# Fitting a nanobody to a bacterial DUF7660 protein

A phenylalanine on a helix lies amid the site studied here, with a tryptophan and other nonpolar residues beside it and acidic side chains around the edge. The target is a bacterial DUF7660 domain-containing protein, and the binder is a nanobody. All structures and binding outcomes here are computed predictions, not measurements.

Target sequence: MSGSDDLDELLERVNDEQSFIAFIQALGADFALERTMNEPLSPYGLGALGWENGSVDAFLEAAGAWAIDSSRLVGADVSSANVWQRCASILLAGKFYE

Starting nanobody: QVQLQESGGGLVQAGGSLRLSCAASGRITSSNPMGWYRQAPGKEREFVATIRRLGITNYADSVKGRFTISRDNAKNTVYLQMNSLKPEDTAVYYCAAGLKYATKKEMEKGPPDYWGQGTQVTVSS

Predicted starting complex, target first:
């Protein structure tokens, strides 16, 4: 079991402020859990839960970059079916985009 | 148990197009990165394209602008649209999948965790 499994399921269910807040809290917990799982054994080993952006500035830059790039997709699944889920997706992209 | 089944390979003239499909079953979901790799005779298997969650894609330089990877999450199927094919694209094309937490570097540098059996693509000049 990992935070990433929970994050994907939570993201699917984000549709209001309460579910969005729960997602934000889960995303933060996912990062905290990865830090406790430490000891990468190789350059390609584990950041265990897949975090690629581990500082606030890198995370926010990645989320913003994905938001811009994804807004250019024609007929994309990332279109605004619901704004809360769109925002959660932008935050999730901060974890691993770029 | 994970199974990856490729289809859509064949013989095509240079400049033509093919679309490969890969159906995934078992524990592979839209959270797992999936991708395509290829192996020409006498060469090492090389990365072609990958798609990760949120639809994020990456391509080898040799195929950028000509190949497009996409995923139908409802069917758990990944596609590789190959346009402007060249004889050097001739290879066995393998569908592959990584673990849910595989990073971009892990998918591009390999090896992925799960492989299909491969489908032959032959581009005649």
């Amino acid at each position: 079991m990992s935070g990433s499994d929970d994050l994907d399921e939570l993201l699917e269910r984000v549709n209001d402020e309460q579910s969005f807040i729960a997602f934000i809290q889960a995303l933060g917990a996912d990062f905290a859990l990865e830090r406790t799982m430490n000891e990468p054994l190789s350059p390609y080993g584990l950041g265990a839960l897949g975090w690629e952006n581990g500082s606030v500035d890198a995370f926010l830059e990645a989320a913003g970059a994905w938001a811009i790039d994804s807004s250019r997709l024609v007929g994309a699944d990332v279109s605004s079916a619901n704004v809360w889920q769109r925002c959660a997706s932008i935050l999730l992209a901060g974890k691993f985009y770029e | 148990q994970v199974q990856l089944q490729e289809s859509g390979g064949g013989l095509v003239q240079a400049g033509g197009s093919l679309r490969l499909s890969c159906a995934a079953s078992g524990r592979i979901t839209s959270s797992n990165p999936m991708g395509w790799y290829r192996q020409a005779p006498g060469k090492e298997r090389e990365f072609v394209a990958t798609i990760r969650r949120l639809g994020i894609t990456n391509y080898a330089d040799s195929v950028k602008g000509r190949f497009t990877i996409s995923r139908d999450n409802a069917k758990n199927t990944v596609y590789l649209q190959m346009n402007s094919l060249k004889p050097e694209d001739t290879a066995v094309y393998y569908c592959a999948a990584g673990l849910k937490y595989a990073t971009k570097k892990e998918m591009e540098k390999g090896p992925p965790d799960y492989w299909g059996q491969g489908t032959q693509v032959t581009v005649s000049s």

Numbering runs sequentially along each chain, without an antibody scheme. In the starting model, the binder's CDR2 loop covers the nonpolar patch: L54 rests against target W66, L92, A93 and F96, and I56 against target W66, F96 and Y97. Binder R52 forms a salt bridge with target E52, and binder R53 forms one with target D8. From CDR1, S31 hydrogen bonds to that same aspartate, while CDR3 reaches target S4, D5, Y44, L49 and E52. Each trial mutates the running best, which at first is this design.

1. Do R53K and I56V, both in CDR2, rate as positive, negative or null for affinity? Strongly negative, by prediction. Binder R53 pairs with target D8 and leans on F96, while binder I56 meets three aromatic rings. The variant has no reliably modelled position on the target. Both mutations preserve side-chain character, so the old contacts do not readily explain so large a drop. Neither is kept.

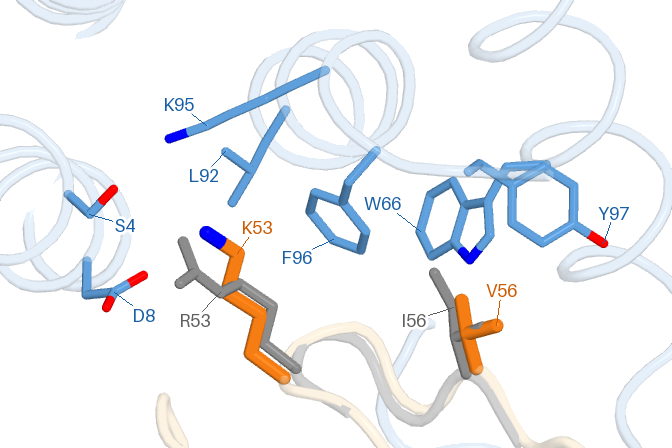
R53K and I56V overlaid on the earlier pose near target D8, W66, F96 and Y97, with old side chains gray, new ones orange and target residues blue. Only one of the repeated predictions is pictured each time, with dashes for its possible hydrogen bonds; only those that persist from model to model count as bonds in the text.

2. Could S31M in CDR1 and R52G in CDR2 cost the binder some of its grip? Yes, the predicted grip loosens greatly, and no dependable pose emerges. Methionine lacks the hydroxyl that serine offers target D8. Glycine has no side chain to pair with target E52 or hydrogen bond to the F96 backbone. Either loss could be responsible.

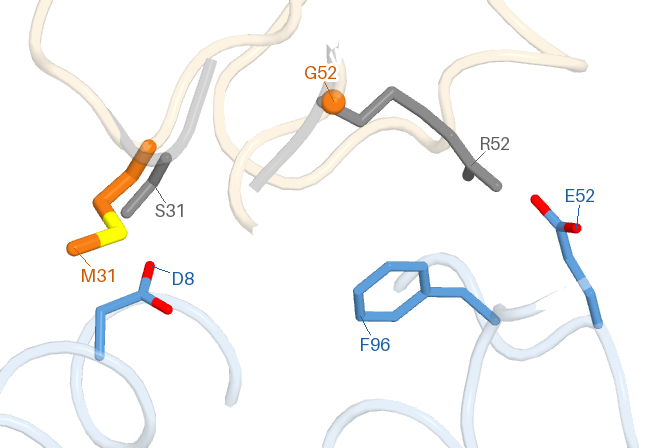
S31M and R52G overlaid on the earlier pose, with target D8, E52 and F96.

3. Were the binder to carry R53Y, L54M, I56V and Y101F, how would it fare against the running best? Far worse, in the model, with its placement uncertain. The CDR2 mutations remove the charge facing target D8 and reshape the surface covering W66 and F96. In CDR3, the ring beside target S4 and L49 loses its hydroxyl. No single mutation can take the blame.

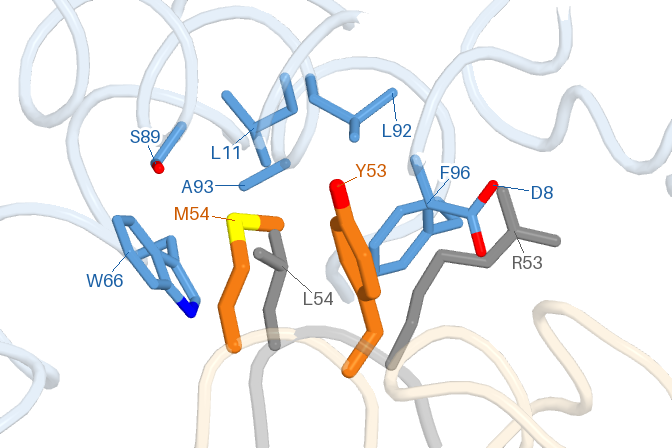
L54M and R53Y among target D8, W66, L92 and F96.

4. Are R53H and K109V positive, negative or null for affinity? The prediction is sharply negative, without a settled pose. Histidine is shorter than arginine and mostly neutral, so it probably cannot sustain the salt bridge to target D8. Valine also shortens the CDR3 side chain that lies against target Y44.

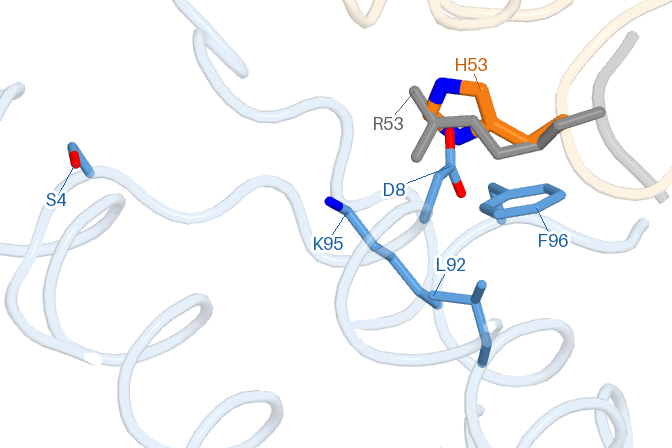
R53H near target D8, K95 and F96.

5. Could K105A and K109S, both in CDR3, weaken the binder's hold? No, the computed hold stays about as before. Binder K105 only grazes target Y44, whereas A105 sits against it, and binder S109 touches that ring as the lysine does. Neither positive charge seems necessary here. With no clear gain, the starting design remains the running best.

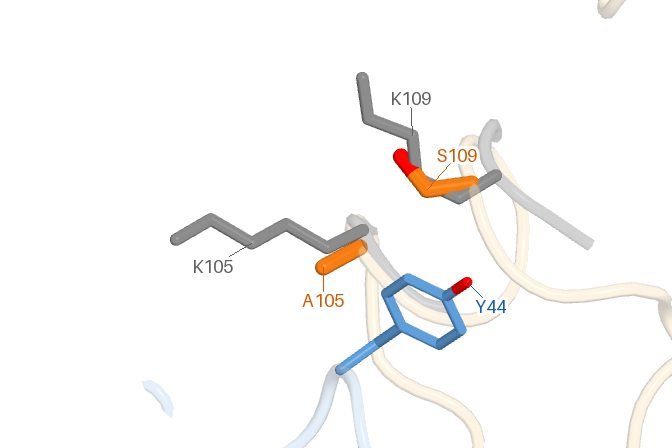
K105A and K109S beside target Y44.

6. With S31D and R52Y, how would the binder compare with the running best? It is predicted to do far worse and cannot be placed with confidence. Aspartate puts a negative charge where serine bonds to target D8, which may cause repulsion. Tyrosine can donate a hydrogen bond but offers target E52 no countercharge.

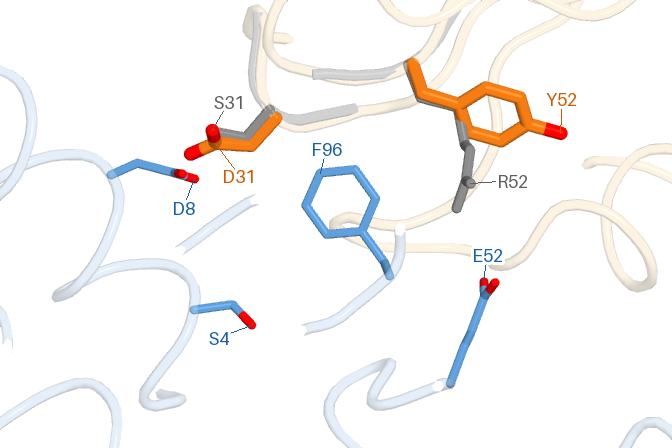
S31D and R52Y overlaid on the earlier pose, with target D8, E52 and F96.

7. How do R52M and K104I rate for affinity: positive, negative or null? Heavily negative in the prediction, which leaves the new contacts unresolved. Methionine is long and flexible but cannot form a salt bridge with target E52. Binder K104, in CDR3, bonds to that glutamate through its backbone, which a branched isoleucine might displace.

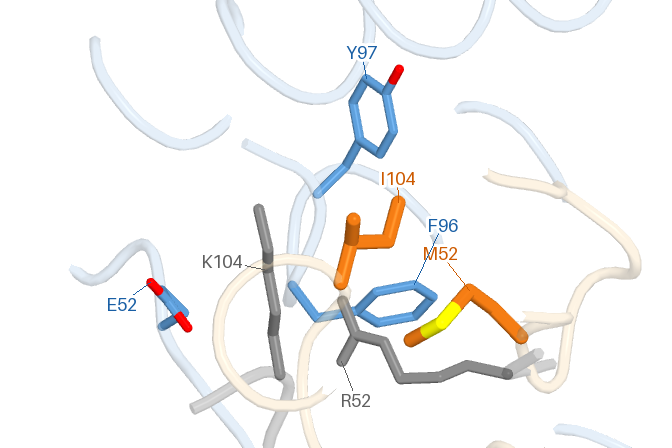
K104I and R52M near target E52, F96 and Y97.

8. Could R53H and E106Q cost the binder some grip? Yes, the modelled grip slackens severely, leaving no trustworthy pose. Binder E106, in CDR3, has no lasting target contact, so suspicion falls again on histidine as a poor partner for target D8. An indirect effect of the glutamine remains possible.

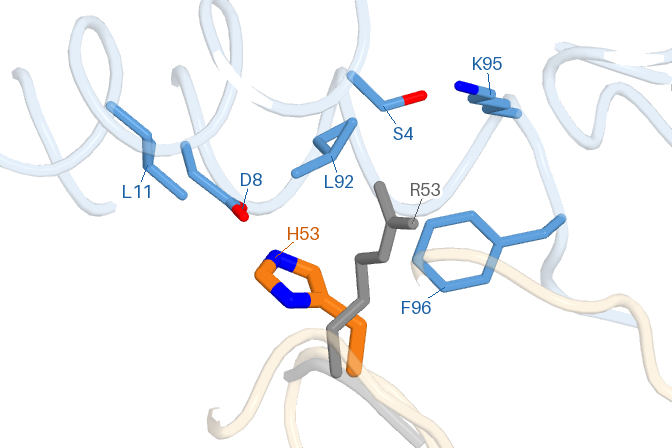
R53H with target D8, L11, L92 and F96.

9. Were the binder to carry R52K and Y101F, how would it fare? Far below the running best, by prediction, and with no clear pose. Lysine keeps the charge, but arginine's broad guanidinium group may be needed to reach both target E52 and F96. The hydroxyl lost near target S4 and L49 could also matter.

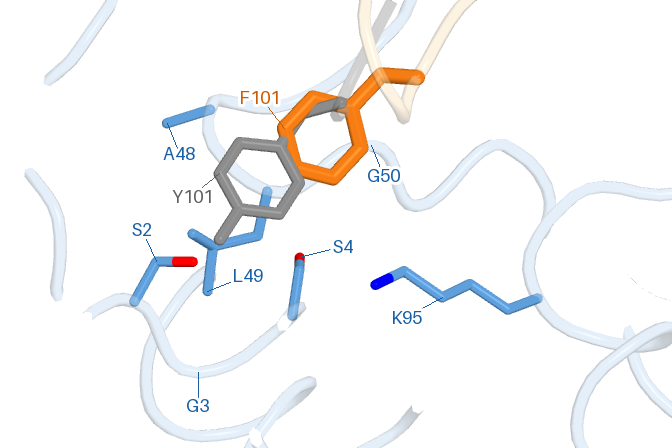
Y101F near target S4, A48 and L49.

10. Is the combination of R52K, K100P, Y101N and E106L positive, negative or null for affinity? Strongly negative, as computed. It replaces the arginine at target E52, removes the lysine paired with target D5 and shrinks the side chain against target L49. Only binder E106 has no regular contact to lose. No convincing complex results, and the causes cannot be separated.

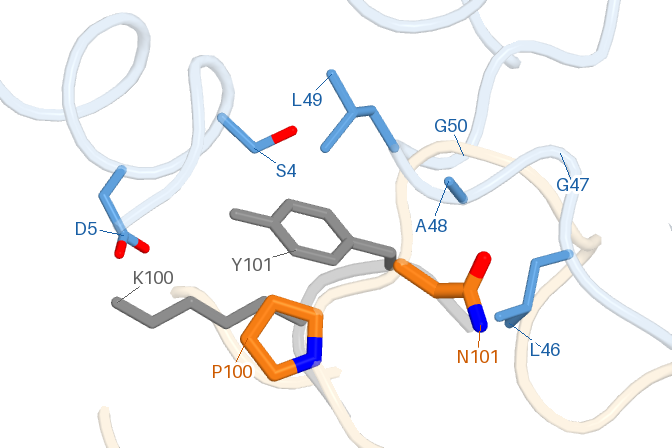
Y101N and K100P overlaid on the earlier pose, with target S4, D5 and L49.

11. Could K100V and Y101F loosen the binder's grip? Yes, the predicted grip loosens, plainly though less than in the previous trial. Valine cannot reproduce the lysine's salt bridge to target D5, and phenylalanine offers no polar group to target S4. This stretch of target may prefer polar partners, although the variant's pose is too uncertain to tell.

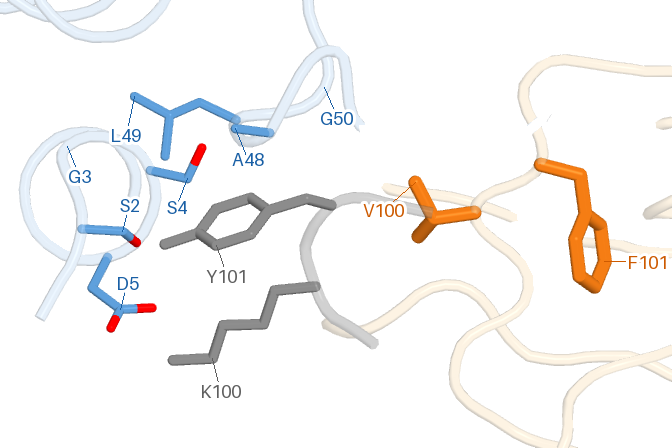
Y101F and K100V overlaid on the earlier pose, with target S4, D5 and L49.

12. How would a binder with Y101N and K104L fare relative to the running best? Much worse, the model suggests, with no stable placement. Asparagine gives up the ring against target S4 and L49, and leucine removes a CDR3 charge. Binder K104 holds target E52 through its backbone, which leucine retains, so the old contacts leave the result partly unexplained.

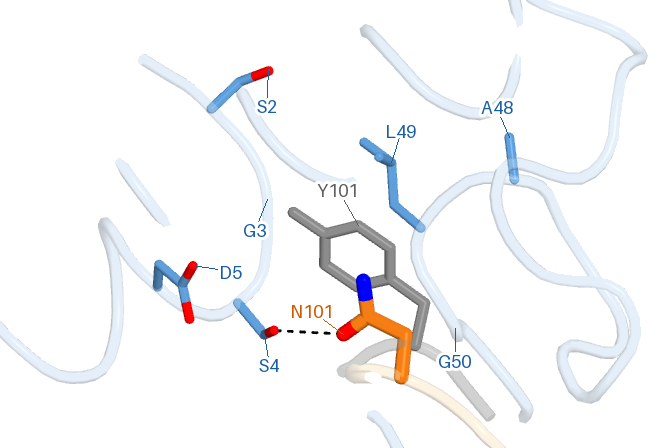
Y101N near target S4, D5 and L49.

13. Do K100P and E106S count as positive, negative or null for affinity? Deeply negative in the model, which cannot place the variant reliably. Proline removes the charge paired with target D5 and restricts the CDR3 backbone. Binder E106 makes no consistent target contact, though it might help shape the loop.

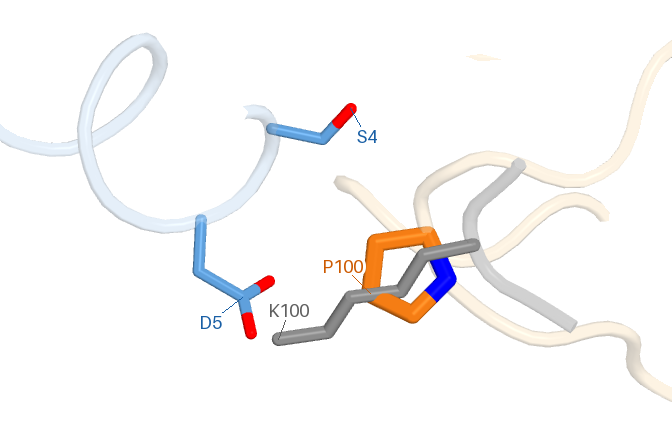
K100P beside target S4 and D5.

14. Could R52L and E106G cost the binder some of its hold? Yes, the expected hold weakens greatly, and the pose becomes uncertain. Leucine can neither pair with target E52 nor hydrogen bond to F96 through its side chain, and glycine may make CDR3 floppier. Every replacement of binder R52 so far accompanies a large loss, though always alongside other mutations.

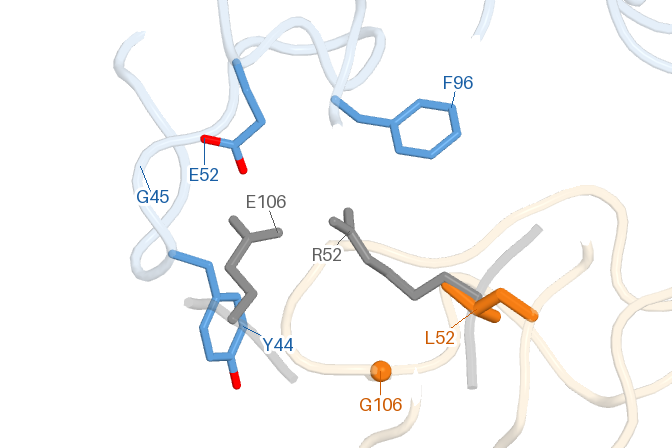
R52L and E106G with target Y44, E52 and F96.

15. Were the binder to carry S31K and I56L, how would it compare? Far worse than the running best, by prediction, with no dependable pose. Lysine could in principle pair with target D8, but may be too long for serine's place. Leucine branches differently from isoleucine and may fit target W66, F96 and Y97 poorly. The starting design still stands.

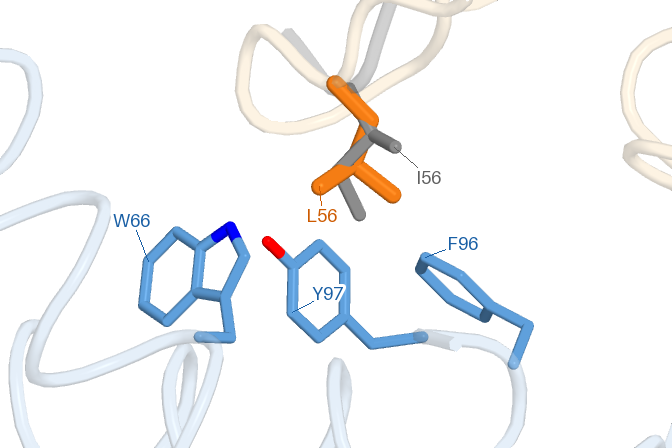
I56L against target W66, F96 and Y97.

16. Do R53K and Y101N rate as positive, negative or null for affinity? Positive, by prediction. Binder K53 keeps the salt bridge to target D8 and the contact with F96, without arginine's close approach to the positive target K95. Binder N101 still touches target L49 and now hydrogen bonds to S4. Less repulsion and a new polar bond may both help. Each mutation also appears in earlier losing variants, so its companions seem to matter. Both enter the running best.

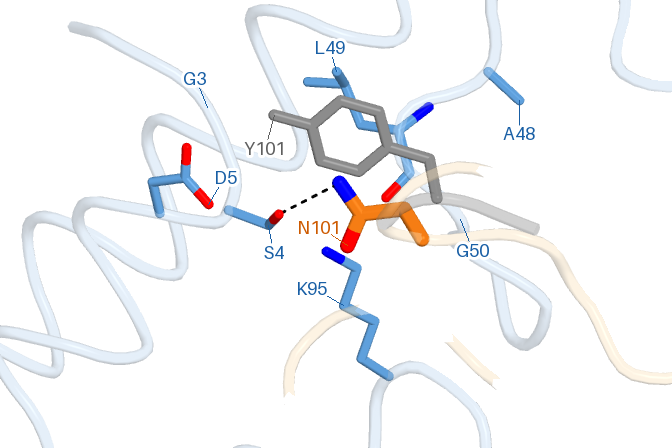
Y101N with target S4, L49 and K95.

17. Could S31T in CDR1 and P111A in CDR3 cost the binder some grip? No, the predicted grip tightens. Threonine rests against target D8 in place of serine's hydrogen bond, and binder K53 now packs against that aspartate too. Neither proline nor alanine at binder position 111 has a steady contact. However, binder E106 gains contact with target S42, and binder K109 a backbone hydrogen bond to target Y44, perhaps because the loop can shift without proline. Both mutations carry forward.

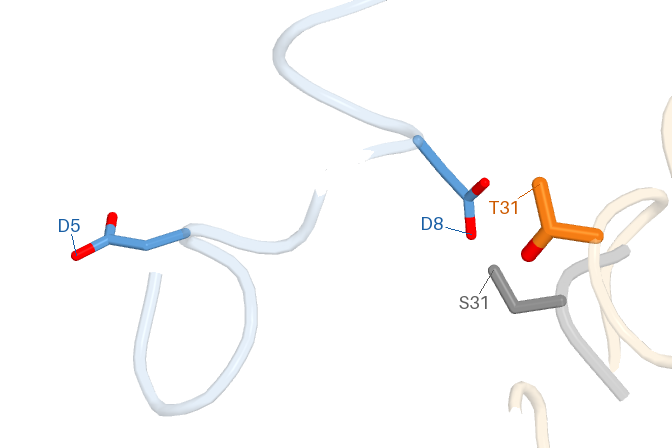
S31T beside target D5 and D8.

18. Were the binder to carry I56V and N58H in CDR2, plus L99G and P112M in CDR3, how would it fare? Better than the running best, as modelled. Valine stays against target F96 and Y97 but gives up W66, and histidine just brushes target E98. Binder positions 99 and 112 have no regular contact before or after. Binder R52 trades its hydrogen bond to the target F96 backbone for packing against that residue, and the previous trial's new contacts with target S42 and Y44 disappear. These shifts do not clearly explain the gain. All four mutations are kept.

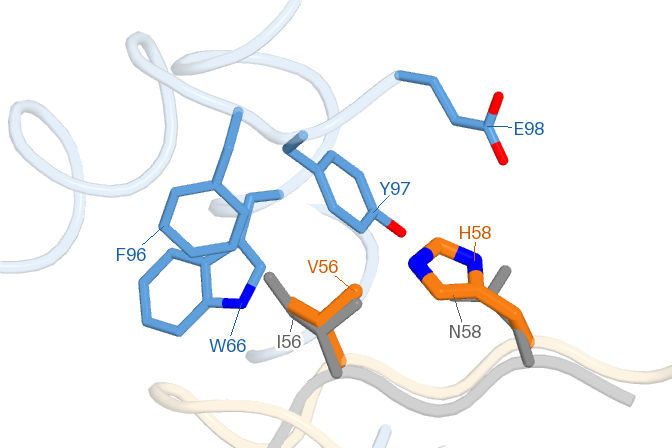
I56V and N58H near target W66, F96, Y97 and E98.

The overall best design comes from trial 18 and carries S31T, R53K, I56V, N58H, L99G, Y101N, P111A and P112M. It is predicted to fare far better than the start, with a confidently modelled interface. It includes the very pair that does so poorly in trial 1, a reminder that a mutation's effect depends on the surrounding sequence.

Final nanobody: QVQLQESGGGLVQAGGSLRLSCAASGRITSTNPMGWYRQAPGKEREFVATIRKLGVTHYADSVKGRFTISRDNAKNTVYLQMNSLKPEDTAVYYCAAGGKNATKKEMEKGAMDYWGQGTQVTVSS

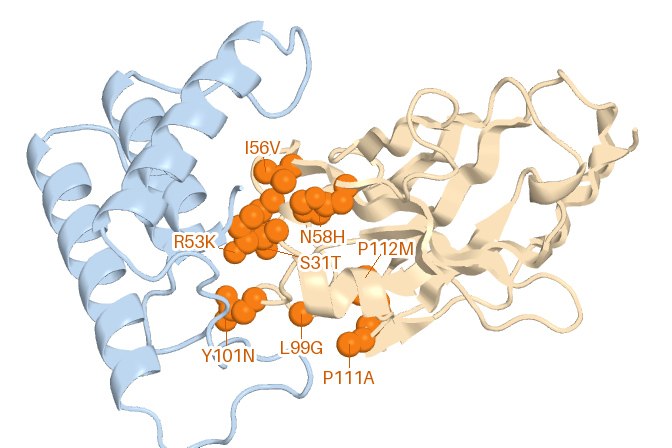
The whole final complex, with the target pale blue, the binder pale orange and side chains that differ from the start as orange spheres.

What does this target want from a binder? The predictions favor a CDR2 that surrounds target F96 and pairs with the acids nearby. That means arginine at binder position 52 for target E52, and a positive side chain at 53 for target D8, where lysine appears to avoid crowding target K95. Aliphatic residues cover the nonpolar patch: binder L54 meets target W66, L92, A93 and F96, and binder V56 meets target F96 and Y97.

At the rim, the predictions favor small polar residues, with binder T31 against target D8 and binder N101 against target L49. Binder T103 lies on target G50 and E52, while binder K104 combines a backbone hydrogen bond to target E52 with a salt bridge to target E98.

They disfavor variants that replace binder R52, put an aromatic ring at 53, place a long or charged residue at 31, or swap the lysine at 100 or 104 for a nonpolar residue. The lysines at 105 and 109 look dispensable in the starting design. Because every trial changes several residues, each of these preferences is an inference from combinations.